# Fitting a helical minibinder to a bacterial HIT family protein

This site on a bacterial HIT family protein posed a problem of mixed chemistry. Methionine and alanines offered a nonpolar surface, but around them lay amides, a histidine and charges of both signs. A binder had to cover the nonpolar part while leaving the polar groups either water or a suitable partner.

Target sequence: MSAEFRIHSTLLNDCHRLGRLQHCHVLLHRDAALHWFILLPETDYTDLLDLPNAARSMCINECAVVSSFLKNNLGYPKVNFASIGNVVPQLHLHIIGRTPSDAVWPAPVWGRLATDHRFDQEQLARLCSELTAAIGLRSVADS

Starting binder sequence: DREKILAQMDQAREYHAESMRIAVEGYAASGNKDEEEERALRRILRGIVESYVDWMRALEARL

The 63-residue binder met the target with two helices joined by a loop. Each variant was made from the best design so far and compared with it. All structures and effects described here were computed, and none was measured in an experiment.

## Along the second helix

The variant I44E put a carboxylate in the middle of the second helix, and its predicted effect was negative. The binder's Ile44 had rested against the target's His23, Ala55 and Met58. The variant could not be placed reliably on the target, but a likely cause was the cost of burying a charge against a largely nonpolar patch.

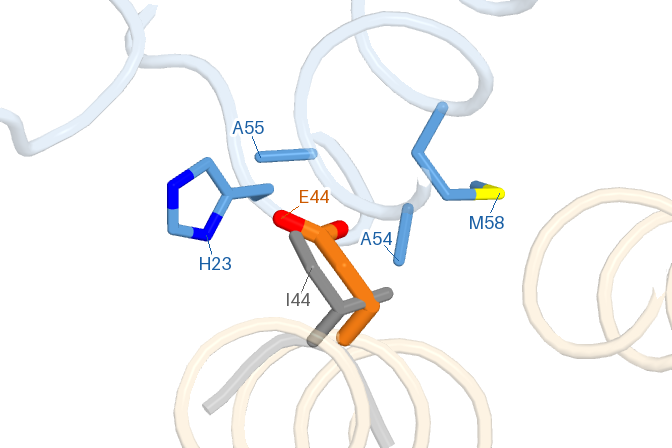
I44E is shown with the old side chain in gray, the new one in orange, and target residues His23, Ala54, Ala55 and Met58 in blue. Dashes in these pictures mark polar contacts in a single prediction; some don't hold up in repeat predictions, and the text doesn't count them.

With E37V, near the start of that helix, predicted binding was much weaker. The binder's Glu37 had lain against target Pro52 and Asn53 and formed a hydrogen bond with the Asn53 backbone. Valine's side chain cannot make that bond, which may explain the loss, although no dependable model of the complex emerged.

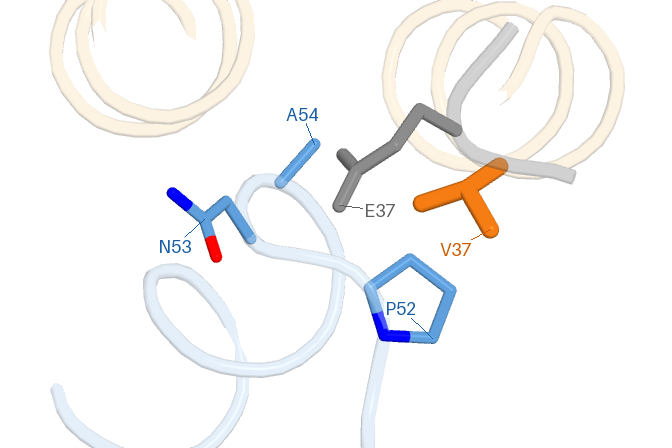
E37V is overlaid on the earlier design's pose, beside target Pro52, Asn53 and Ala54.

D54E lengthened an acidic side chain toward the helix's far end and left predicted binding about the same. The binder's Asp54 had formed a salt bridge with target Arg138, whereas glutamate only lay against it. That bridge apparently contributed little, and aspartate stayed.

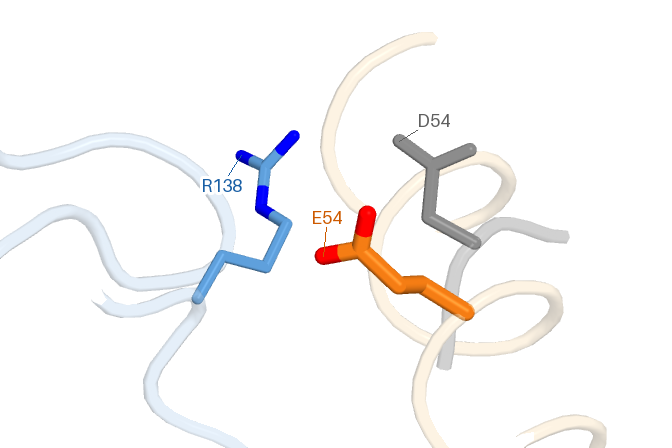
D54E is shown beside target Arg138.

Y15L/G26W/E37I/S51Y altered both helices, with a strongly negative predicted effect. The binder's Tyr15 had touched target Gln22 and Val65, its Gly26 backbone had hydrogen-bonded to target Asn53, and its Ser51 had met target Gln22. The new contacts were too uncertain to describe. Losing Glu37 could have sufficed, judging from E37V, but the other mutations may also have hurt.

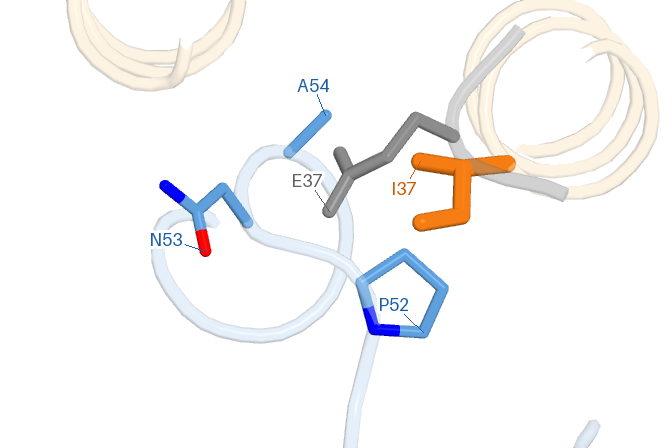
E37I is overlaid on the earlier design's pose, near target Pro52, Asn53 and Ala54.

S51A removed a hydroxyl from the second helix, and predicted binding became stronger. Alanine touched target Gln22 as serine had. Elsewhere, binder Gln8 reached target Ala133 and binder Glu50 formed a salt bridge with target Arg138. Alanine's preference for helices or a small shift in seating may have helped. The mutation was carried forward.

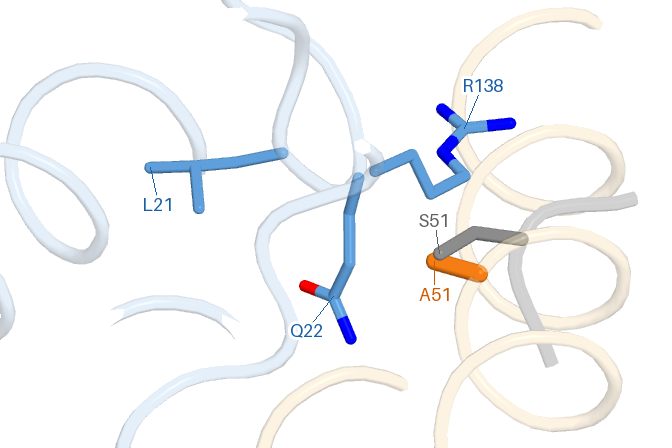
S51A is shown with target Leu21, Gln22 and Arg138.

D54F exchanged an acid for an aromatic ring, and the predicted effect was strongly positive. In the best design so far, Asp54 touched target Arg138 without a salt bridge. Phenylalanine lay against both Arg138 and Asp142 of the target. A ring can cover an arginine's flat guanidinium group and aliphatic stem without repelling a nearby aspartate, which plausibly suited this patch. Phe54 was kept.

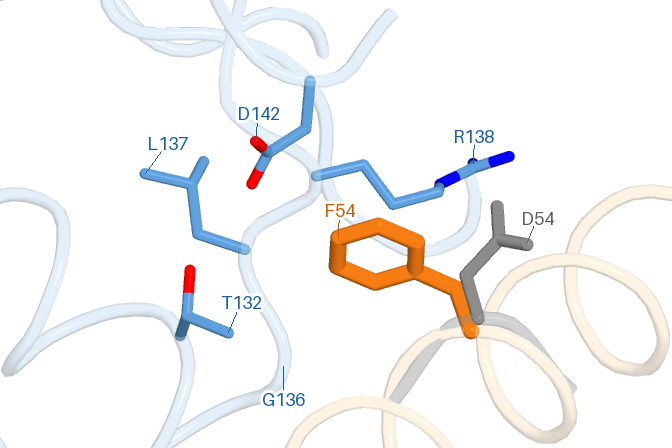
D54F is shown among target Thr132, Gly136, Leu137, Arg138 and Asp142.

## The loop and the polar rim

For M9K/A29S/I44V/G47E, spread over both helices, predicted binding was stronger. Binder position 9 had no stable contact before or after. Ser29 turned a marginal contact with target Asn53 into a hydrogen bond, while Val44 retained target Ala55 and Met58 but lost Ala54. Where glycine had hardly reached the target, Glu47 formed a salt bridge with target Arg20 and a hydrogen bond with target His23, though it also approached the like charge of target Glu42. The new polar bonds were plausible contributors, but no mutation could be credited alone. All four were carried forward.

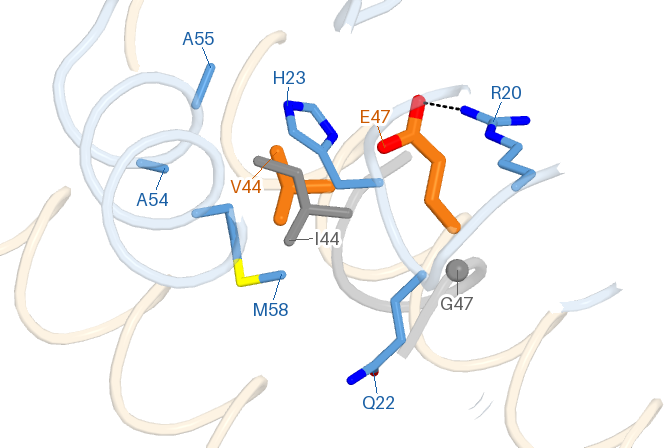
I44V and G47E are shown with target Arg20, Gln22, His23, Ala54, Ala55 and Met58.

G31P, in the binder's loop, had an essentially neutral predicted effect. Glycine had made no lasting contact, and proline only grazed target Asn53. Stiffening the loop here seemed to offer little, so glycine remained.

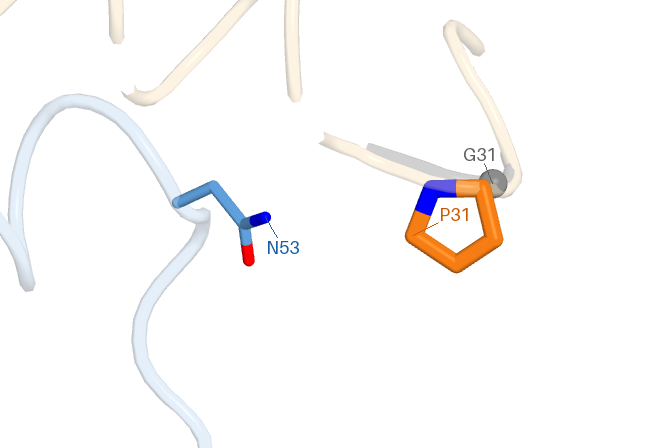
G31P is shown near target Asn53.

S30A/G31P/E47R/W55R changed the loop and second helix and weakened predicted binding. Binder Ala30 preserved the contact with target Asn53, which Pro31 only brushed. Arg47 paired with target Glu42 but lost the bond to target His23 and brought positive charge near target Arg20. Binder Trp55 had covered target Thr132, Gly136 and Arg138; arginine retained only Gly136 of these and bonded to the target's Ala133 backbone. Either the charge reversal or the lost ring could have been costly.

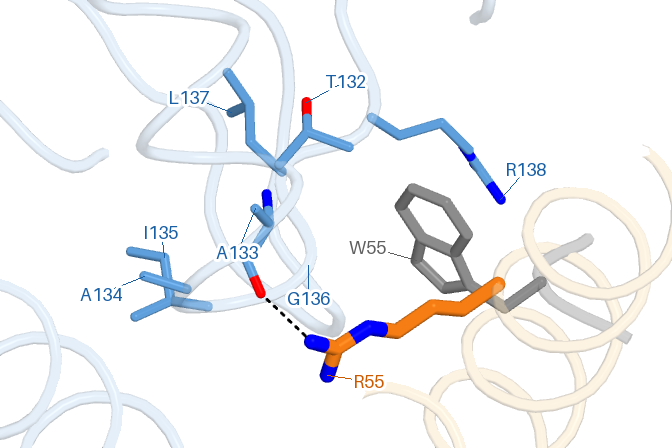
W55R is shown beside the target segment from Thr132 to Arg138.

The predicted effect of E47Y was strongly negative. Tyrosine lay against target Arg20 and His23 and hydrogen-bonded to target Glu42, but glutamate's salt bridge and its bond to the histidine were gone. The contacts of binder Trp55 also shifted. Aromatic bulk appeared to be a poor substitute for a matched charge here.

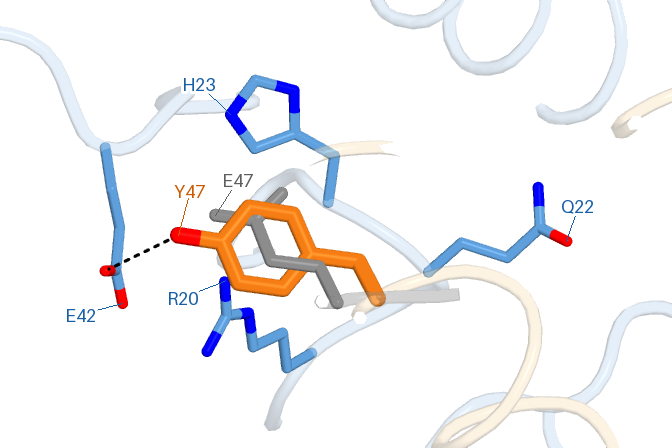
E47Y is shown with target Arg20, Gln22, His23 and Glu42.

## Around the target's Arg138 and Gln22

F54D restored the starting aspartate, and predicted binding was weaker. A salt bridge with target Arg138 replaced the ring's contact, while binder Trp55 lost its hold on target Thr132 and Arg138 and its bond to the target's Gly136 backbone. This suggested that Phe54 also helped seat its neighbor, and that an exposed ion pair was worth less.

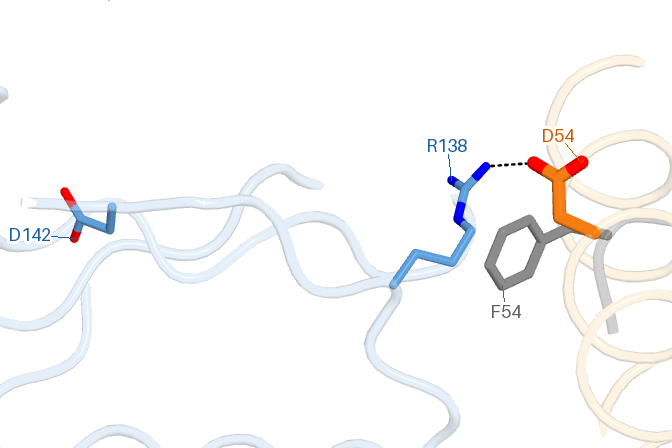
F54D is shown with target Arg138 and Asp142.

A51S, also a reversion, made no appreciable difference to predicted binding. Both side chains touched target Gln22. Alanine stayed, but its earlier advantage seemed to depend on the surrounding sequence.

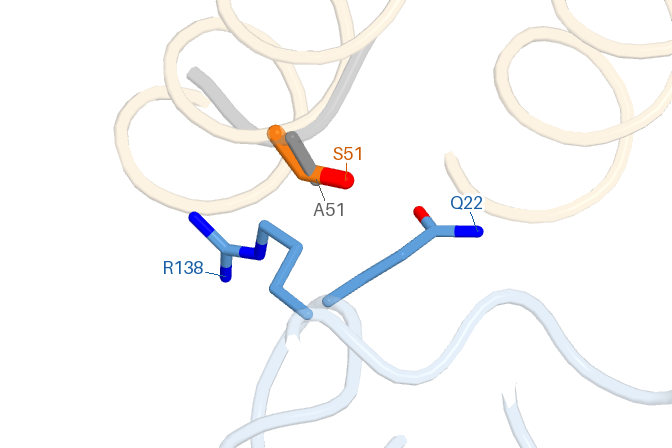
A51S is shown with target Gln22 and Arg138.

With I48Y, in the second helix, predicted binding became far weaker. Binder Ile48 had touched both Gln22 and Met58 of the target, whereas tyrosine retained only Gln22. Binder Val44 also lost target Ala55. The larger side chain probably fitted poorly and disturbed the nonpolar center.

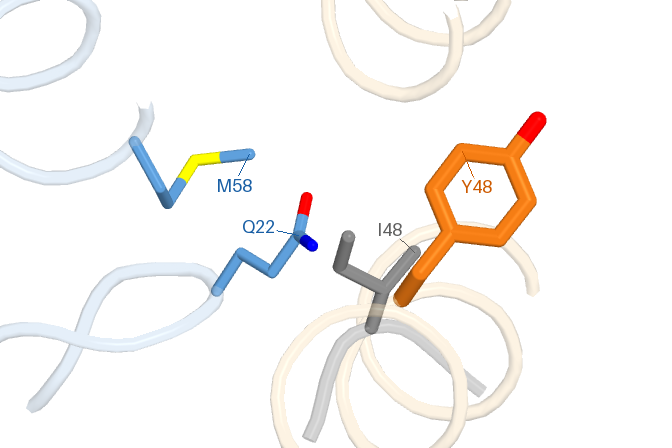
I48Y is shown beside target Gln22 and Met58.

H16Y/V44I/A51N/F54D had a large negative predicted effect. In the first helix, Tyr16 lost histidine's faint contact with target Gln22. Binder Ile44 touched target His23 and Ala55 but not Met58, Asn51 bonded to the target's Gln22 backbone, and Asp54 had no stable partner. Removing Phe54 had been unfavorable alone, and the larger loss here suggested an added cost from the other mutations.

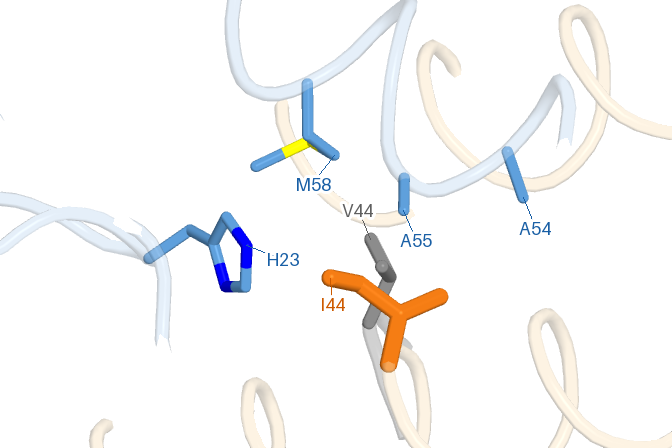
V44I is shown with target His23, Ala54, Ala55 and Met58.

## From the target's Glu42 and Arg20 to Met58

R43S shortened a side chain in the second helix and left predicted binding essentially unchanged. Binder Arg43 had formed a salt bridge with target Glu42 and a hydrogen bond to its backbone, while serine made no persistent contact. The contacts alone did not explain this tolerance, and arginine was retained.

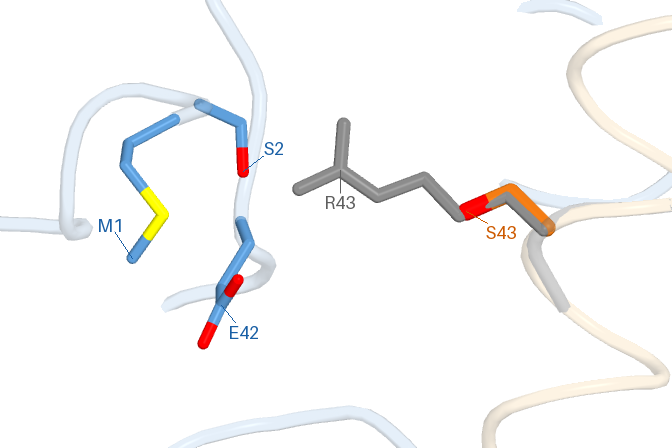
R43S is shown with target Met1, Ser2 and Glu42.

Predicted binding was much weaker for R46M/E47R/A51V/F54R, all in the second helix. Binder position 46 stayed out of steady contact. Arg47 traded the salt bridge with target Arg20 for one with target Glu42, and Val51 touched target Arg20 instead of Gln22. Arg54 lost the ring's contact with target Arg138 and sat near target Arg20. Repulsion probably contributed, though the individual effects could not be separated.

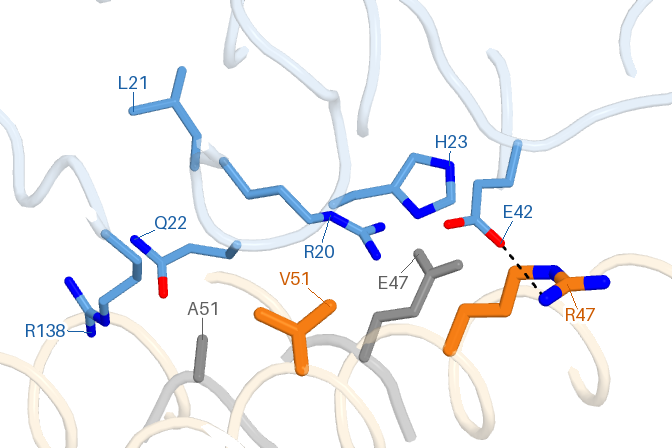
E47R and A51V are shown with target Arg20, Leu21, Gln22, His23, Glu42 and Arg138.

E47F introduced a purely nonpolar ring, with a strongly negative predicted effect. Phenylalanine touched target Arg20 and His23 but made neither of glutamate's polar bonds. As with tyrosine, filling the space apparently could not replace the carboxylate.

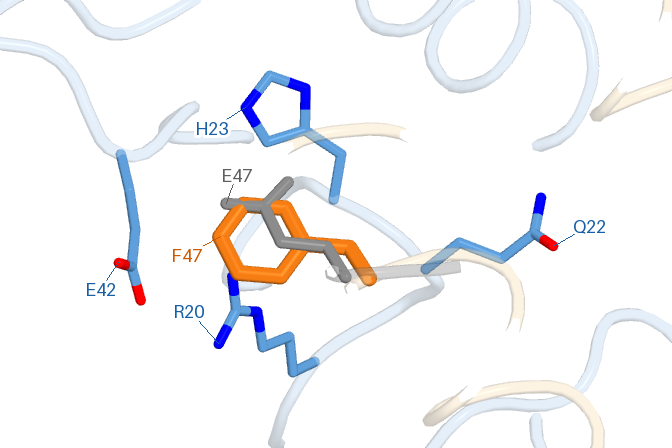
E47F is shown with target Arg20, Gln22, His23 and Glu42.

S19I, in the first helix, gave weaker predicted binding. Binder Ser19 had hydrogen-bonded to target Gln22 while touching target Met58. Isoleucine contacted both but could not form that bond, and binder Tyr15 lost target Gln22. The missing hydroxyl or the added bulk may have been responsible.

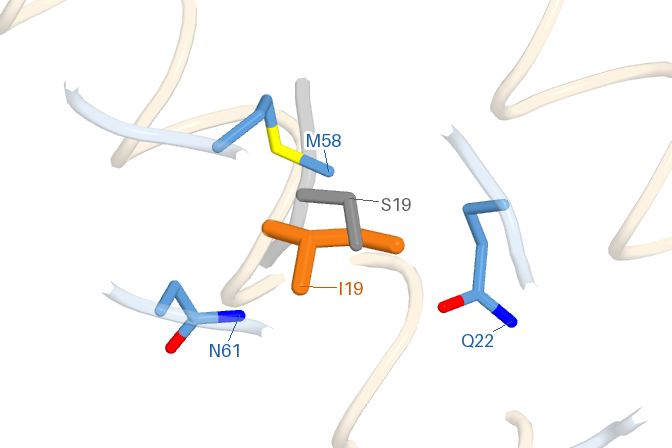
S19I is shown with target Gln22, Met58 and Asn61.

## The whole interface

The best design overall carried M9K/A29S/I44V/G47E/S51A/D54F. Its predicted binding was much stronger than that of the starting design, and its interface was modelled with confidence.

Final binder sequence: DREKILAQKDQAREYHAESMRIAVEGYASSGNKDEEEERALRRVLREIVEAYVFWMRALEARL

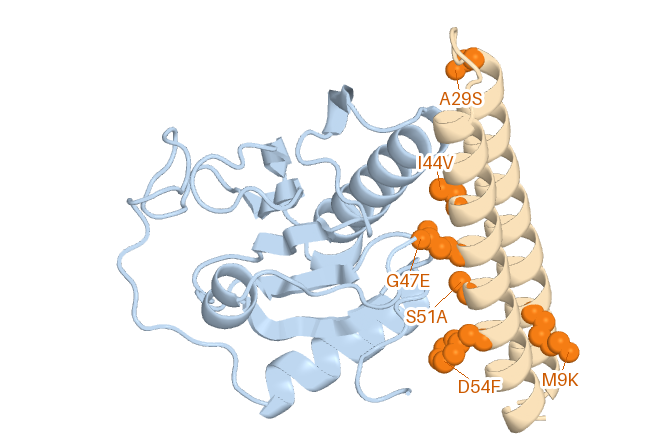
The final complex is shown with the target in pale blue, the binder in pale orange, and side chains that differ from the start as orange spheres.

At the center, the predictions favored branched aliphatic side chains at binder positions 44 and 48, over target Ala55 and Met58, with a small hydrogen-bonding serine at 19 facing target Gln22. They also favored glutamate at 37 for the target's Asn53 backbone and at 47 for its Arg20 and His23. Beside target Arg138 they preferred phenylalanine at 54, with Trp55 alongside, although the tryptophan was never tested alone. The two target arginines thus called for different partners, an acid for Arg20 and a ring for Arg138.

Alanine or serine suited binder position 51, and positions 31 and 43 tolerated the substitutions tried. The predictions argued against an acid at 44, a bulky tyrosine at 48, branched nonpolar residues at 19 or 37, and aromatic rings at 47. Less certainly, because the evidence came from combined mutations, they also disfavored arginine at 47, 54 and 55.